# Antibody mutations against a NUDIX domain-containing protein

The target was a NUDIX domain-containing protein from Actinomycetes: MRWPVSVKGVLFDDVGEVLLGLNDRDEWELIGGRLEHGEQPEEALVREFREESGLDVVPSGLVTAYCFDPVPGRTVLIVAYRCLLIGGRLRGSDEHSNVRFHPLPLPSSLALPHGYRHAIELCS

The starting antibody Fv, numbered sequentially along each chain: VH: QVQLVQSGAEVKKPGASVKVSCKAFGYIPSDSTSHWVRQAPGQGLEWVGWISMDKDKTNYAQKFQGRVTMTRDTSISTAYMELSRLRSDDTAVYYCARTLGAAPRFEIWGQGTMVTVSS VL: DIQMTQSPSSVSASVGDRVTIACRASESITKNLNWYQQRPGKAPQLLIYAASELHSGVPSRFSGSGSGTDFTLTINSLQPEDFATYYCQQVMRYRSTFGGGTKLEIK

Predicted starting complex, target first:
Amino acid sequence: MRWPVSVKGVLFDDVGEVLLGLNDRDEWELIGGRLEHGEQPEEALVREFREESGLDVVPSGLVTAYCFDPVPGRTVLIVAYRCLLIGGRLRGSDEHSNVRFHPLPLPSSLALPHGYRHAIELCS
Amino acid sequence: QVQLVQSGAEVKKPGASVKVSCKAFGYIPSDSTSHWVRQAPGQGLEWVGWISMDKDKTNYAQKFQGRVTMTRDTSISTAYMELSRLRSDDTAVYYCARTLGAAPRFEIWGQGTMVTVSS
Amino acid sequence: DIQMTQSPSSVSASVGDRVTIACRASESITKNLNWYQQRPGKAPQLLIYAASELHSGVPSRFSGSGSGTDFTLTINSLQPEDFATYYCQQVMRYRSTFGGGTKLEIK
Repeated sequence: MRWPVSVKGVLFDDVGEVLLGLNDRDEWELIGGRLEHGEQPEEALVREFREESGLDVVPSGLVTAYCFDPVPGRTVLIVAYRCLLIGGRLRGSDEHSNVRFHPLPLPSSLALPHGYRHAIELCS
Repeated sequence: QVQLVQSGAEVKKPGASVKVSCKAFGYIPSDSTSHWVRQAPGQGLEWVGWISMDKDKTNYAQKFQGRVTMTRDTSISTAYMELSRLRSDDTAVYYCARTLGAAPRFEIWGQGTMVTVSS
Repeated sequence: DIQMTQSPSSVSASVGDRVTIACRASESITKNLNWYQQRPGKAPQLLIYAASELHSGVPSRFSGSGSGTDFTLTINSLQPEDFATYYCQQVMRYRSTFGGGTKLEIK
């Protein structure tokens, strides 16, 4: 059994708001994506932040790892990292219609999977 | 090419208030944060707090809560810090510093404003 | 708030020396650490951010390392303009604390 690995980053701006992207299922998610061949998890994270948000980050530590089904029957291993913002200008991507910083605390009604909420709480 | 220019030195009596201004020249991203840091004579740096330039959100060090108010006027790219109920141990150079975006580092500093509190 | 302890409080060194300054946080700050240089009578200037990232225009003889609670600023081949006071700064979770400073004096 092999599960795809998706690396996700928890990023706060300098006023304590957390970066999330709205996906094509109208769910908010942490920025990140699949590991590519020959890539270390931290390299994947840096690449994904550039591609999906226009931001440059430094991964600064592993937060948590868990299995998640983003769609029924499709299990993915999520590896979440803390990130630090070091540059770039926020912009959206083809994958996310809206990428923006959200004030804390996050509304309980926000469509955001529990695993991502937990990763954010562990970084708070 | 970005420069922060602060208002001039102030001499105040205990119990008074002081308001220091910090005007930015040159381009600064709208999501920058204005910080205030003070330094008493012969002492180290002490963070006072910040104000977000685009969200008008503030956060103050606990020591200054209730005595400091930070405001901004985005039309003239100016941040302000007001400290009330001054006492002699508030004598310090007060620096403004700015982030050049959402990254938490103080890339640009003002020249400092000496505030002297004496009877 | 997170306490930052710098050591040594002062150091005397000669031009050409290698100098190391330490900074310790009271709890993990991951890589949320910056270093500043302050020359007498001047405002501080950013040297290093995110523990090890060199700010634009800063000479390559400056380097930073560390993560978690223990951090180091290293100056290789000390130059006359490097005699100043150095401060570490934590920026964890939208708050800030400076270390007490390290004064670097010429021998």

All structures and binding effects here were computed rather than measured.

## CDR-H3 and the light-chain loops

Trial 1 combined heavy-chain R105->M + light-chain R93->L, and computed binding went down. Heavy-chain R105 had hydrogen-bonded to the backbone of target I86, which a methionine side chain cannot do, while light-chain R93 had only grazed target S124. The variant could not be placed reliably, and neither mutation could be blamed alone.

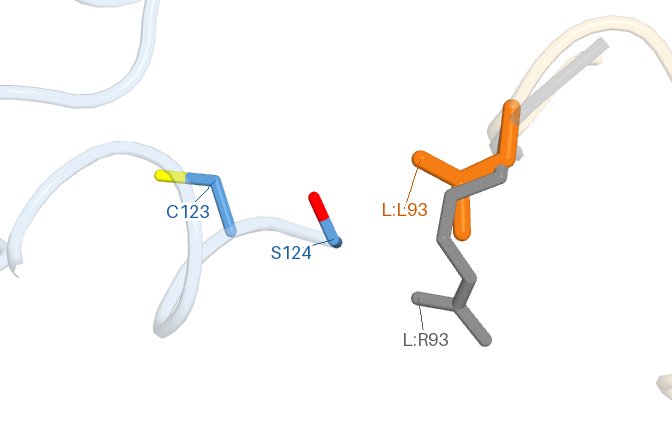
Light-chain R93->L overlaid on the earlier pose near target C123 and S124, with the old side chain gray, the new one orange and target residues blue. Each close-up shows one of several predicted models, with close polar atoms joined by dashes; the discussion ignores those that don't recur across predictions.

In trial 2, light-chain T30->Y increased predicted affinity and became the incumbent. Threonine had rested against target S60. Tyrosine kept that contact and also packed against and hydrogen-bonded to target R82, so its longer reach probably helped. Heavy-chain P104 and light-chain A50 also settled onto target L84.

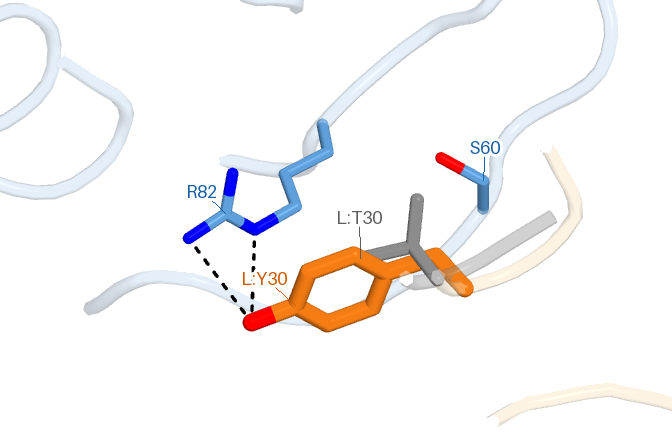
Light-chain T30->Y beside target S60 and R82.

Heavy-chain A103->D, in trial 3, was predicted to destabilize the complex severely. Alanine had lain against target L85, and the variant gave no dependable pose. A charged carboxylate is plausibly a poor neighbor for that hydrophobic side chain.

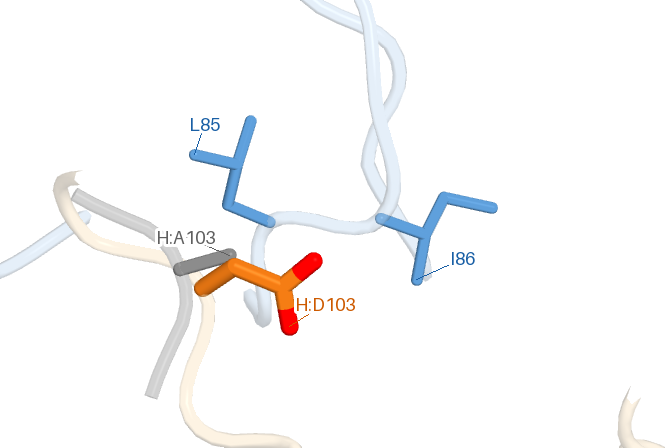
Heavy-chain A103->D with target L85 and I86.

Trial 4 made light-chain R93->F, and predicted affinity decreased. In the incumbent, the arginine touched target S124 and hydrogen-bonded to the backbone of target C123. Phenylalanine preserved only the packing, suggesting that the polar contact was useful.

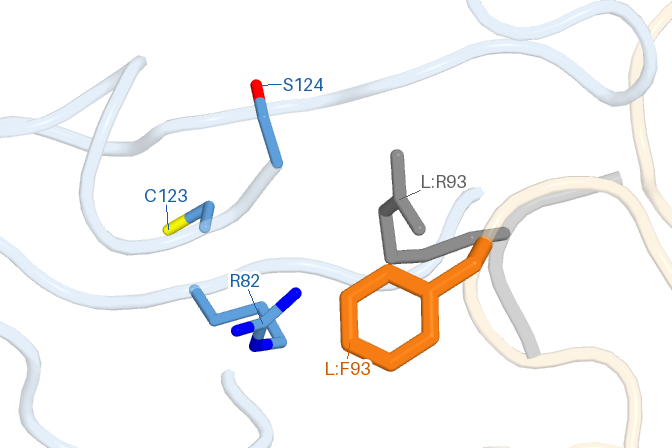
Light-chain R93->F with target R82, C123 and S124.

## Around the target's D14–V15 loop and nearby strands

With heavy-chain W50->L in trial 5, computed binding stayed about level, and the incumbent remained. Tryptophan had covered target V15, whereas leucine leaned on target D14 and left V15 to heavy-chain K57. Hydrogen bonds from heavy-chain A102 to target D14 and from light-chain Y30 to target R82 disappeared, perhaps offset by the new packing.

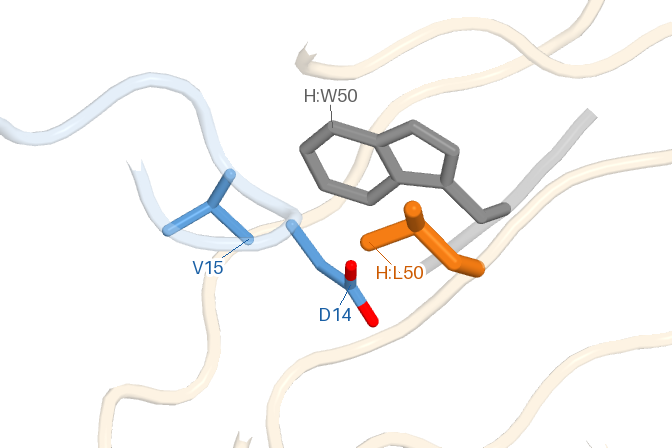
Heavy-chain W50->L beside target D14 and V15.

Trial 6 paired heavy-chain A102->G + light-chain E53->R. Predicted affinity increased sharply, and both were carried forward. Glycine gave up alanine's packing on target D13 but retained the backbone hydrogen bond to target D14. Where glutamate had scarcely reached target V58, the longer arginine lay against both V58 and I86. Heavy-chain A103 and light-chain A50 lost their respective contacts with target L85 and L84. The gain could have come from glycine's backbone freedom, arginine's packing or both.

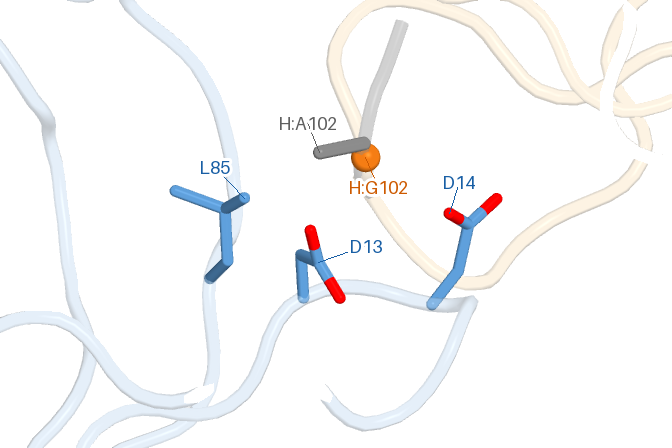
Heavy-chain A102->G with target D13, D14 and L85.

Heavy-chain P29->E left predicted affinity essentially unchanged in trial 7 and was not kept. Proline had only brushed target R89, and glutamate found no lasting partner. An opposite charge nearby was apparently not enough to form a salt bridge.

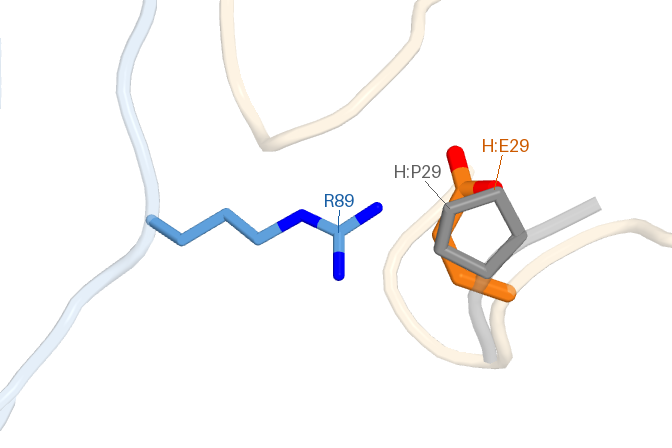
Heavy-chain P29->E near target R89.

In trial 8, light-chain Y94->G was predicted to stabilize the complex, giving a new incumbent. Tyrosine had pressed on target V15 and G16, which glycine hardly touched. Heavy-chain K55 lost a salt bridge to target D13 and packing on target E17, and heavy-chain K57 lost its hydrogen bond to the backbone of target V15. In exchange, heavy-chain T99 and P104 gained packing on target D14, and P104 also reached target L85. Removing the ring may have let CDR-H3 sit more snugly.

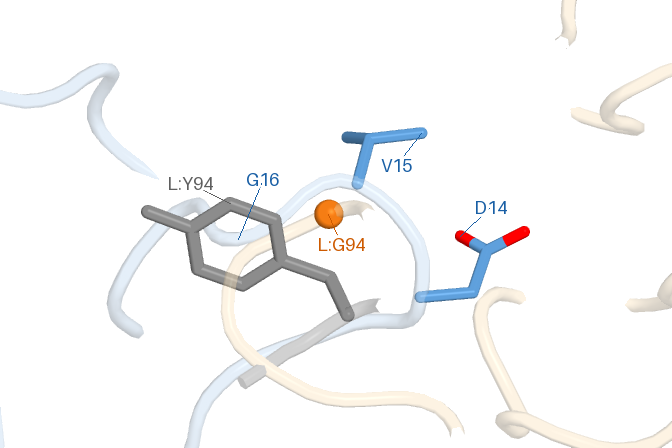
Light-chain Y94->G with target D14, V15 and G16.

## The target's V58 and R82–I86 surface

Trial 9 introduced light-chain Y30->G + light-chain R53->Y; computed binding held roughly steady, so the incumbent stayed. Glycine surrendered the packing on target R82 and merely skimmed target S60, while the new tyrosine covered target V58 and I86 as arginine had. Either both changes mattered little in this background, or their effects cancelled.

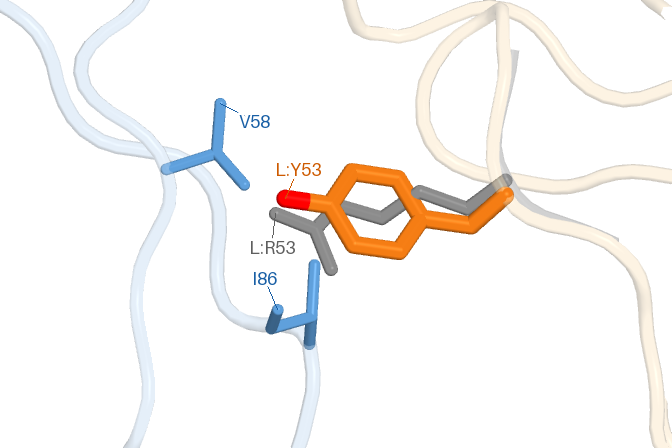
Light-chain R53->Y beside target V58 and I86.

After heavy-chain G102->M + light-chain R93->T in trial 10, computed binding went down steeply. Methionine kept the backbone bond to target D14 and added contacts with target L85 and F101. Threonine, replacing a loosely engaged arginine, met target F12 and G16 and hydrogen-bonded to target R82. Despite these and other gains, packing was lost between heavy-chain T99 and target D14, heavy-chain P104 and target L85, and light-chain N32 and target L84. Those contacts may have mattered more, though neither mutation was isolated.

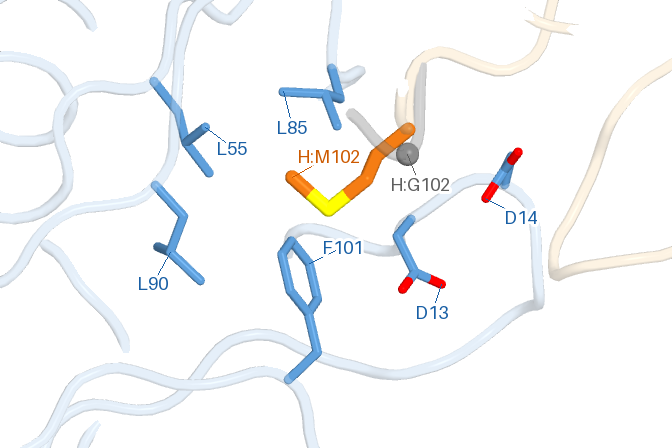
Heavy-chain G102->M with target D13, D14, L55, L85, L90 and F101.

Trial 11, heavy-chain P104->Q, greatly decreased predicted affinity. Proline had spanned target D14, L84 and L85. Glutamine packed on target D13 and D14 and hydrogen-bonded to the D13 backbone, but abandoned both leucines. Heavy-chain T99 also lost packing on target D14, as did light-chain A50 on target L84. A flexible polar side chain seemed a poor substitute for the compact, nonpolar ring.

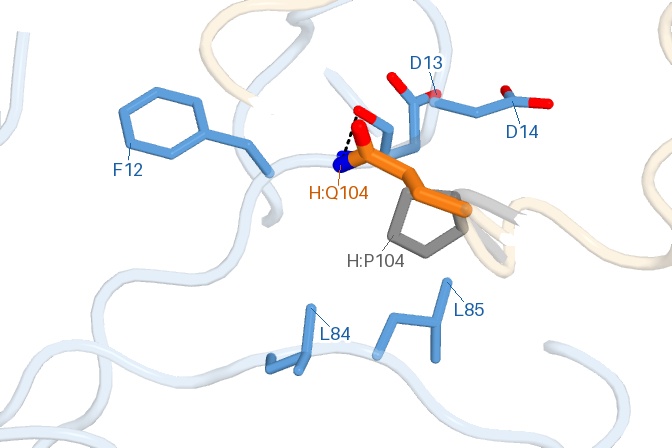
Heavy-chain P104->Q with target F12, D13, D14, L84 and L85.

Heavy-chain G102->L, alone in trial 12, was predicted to destabilize the complex strongly. Leucine retained glycine's backbone bond and reached target F101, while heavy-chain A103 gained contacts with target L85 and I86. As in the methionine variant, however, heavy-chain T99 and P104 lost their respective packing on target D14 and L85. The repeated pattern suggested that bulk here pushed CDR-H3 out of its preferred fit.

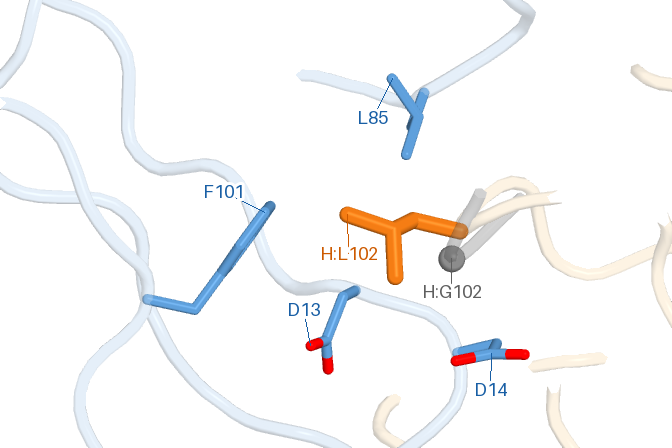
Heavy-chain G102->L with target D13, D14, L85 and F101.

In trial 13, light-chain A50->R sent computed binding far down. Alanine had sat against target L84, where a long, charged side chain may have lacked room. The variant's pose was too uncertain to confirm this.

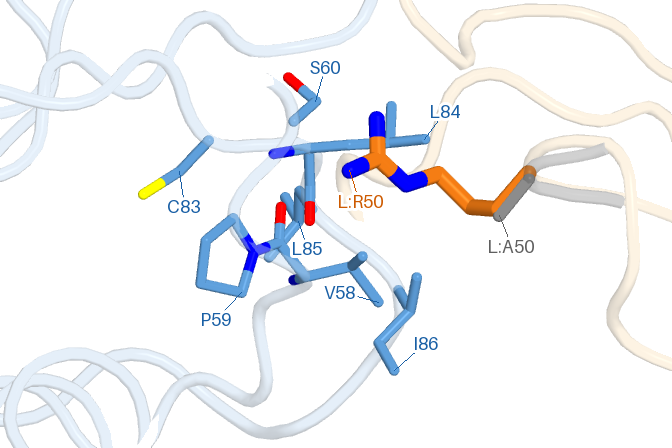
Light-chain A50->R overlaid on the earlier pose, with target V58 to S60 and C83 to I86.

Trial 14 joined heavy-chain G101->R + heavy-chain R105->S, and predicted affinity decreased drastically. Glycine had lightly touched target L85; its replacement put a positive charge near target R89. Serine lost the hydrogen bond to the backbone of target I86, and heavy-chain P104 slipped off target L85. Repulsion and lost contacts were both plausible causes, but their shares could not be separated.

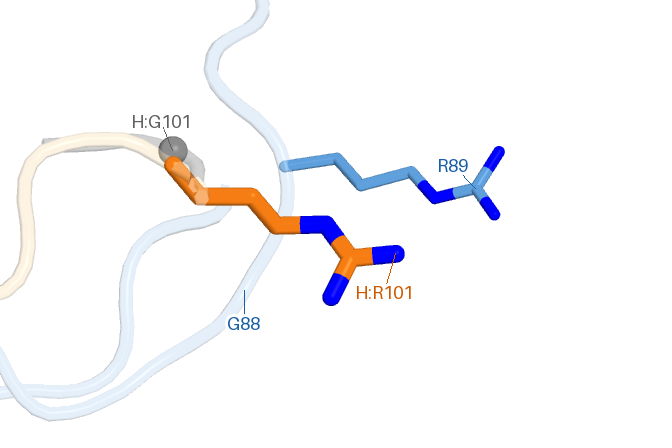
Heavy-chain G101->R near target G88 and R89.

## The whole interface

The best design was the incumbent from trial 8, carrying light-chain T30->Y + heavy-chain A102->G + light-chain E53->R + light-chain Y94->G. Its predicted affinity was far above the starting design's, and its interface was modelled with confidence.

Its sequence: VH: QVQLVQSGAEVKKPGASVKVSCKAFGYIPSDSTSHWVRQAPGQGLEWVGWISMDKDKTNYAQKFQGRVTMTRDTSISTAYMELSRLRSDDTAVYYCARTLGGAPRFEIWGQGTMVTVSS VL: DIQMTQSPSSVSASVGDRVTIACRASESIYKNLNWYQQRPGKAPQLLIYAASRLHSGVPSRFSGSGSGTDFTLTINSLQPEDFATYYCQQVMRGRSTFGGGTKLEIK

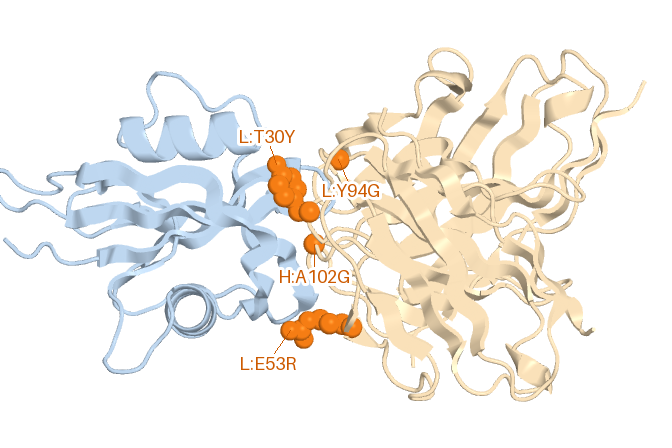
The whole final complex, with the target pale blue, the binder pale orange and side chains that differ from the start as orange spheres.

The predictions favored a binder that held both the target's D14–V15 loop and its hydrophobic L84–I86 stretch. Target D14 took hydrogen bonds from two small hydroxyl-bearing residues, heavy-chain T33 and T99, and from the backbone of heavy-chain G102. Positive heavy-chain K55 and K57 paired with target E17. Heavy-chain W50 covered target V15, although leucine was tolerated in its place. The compact ring of heavy-chain P104 linked the two regions, and heavy-chain R105 donated a hydrogen bond to the backbone of target I86.

Small light-chain A50 and N32 suited target L84, and light-chain Y49 covered target I86. Long or aromatic side chains at light-chain 53 reached target V58 and I86. Tyrosine was favored over threonine at light-chain 30, without proving essential, and glycine over tyrosine at light-chain 94.

The predictions argued against bulk at heavy-chain 102, aspartate at heavy-chain 103, glutamine at heavy-chain 104, arginine at light-chain 50 and phenylalanine at light-chain 93. Evidence against replacing heavy-chain R105 or adding positive charge near target R89 came only from paired mutations. Above all, the predictions favored keeping CDR-H3 closely seated, even when larger side chains offered new contacts.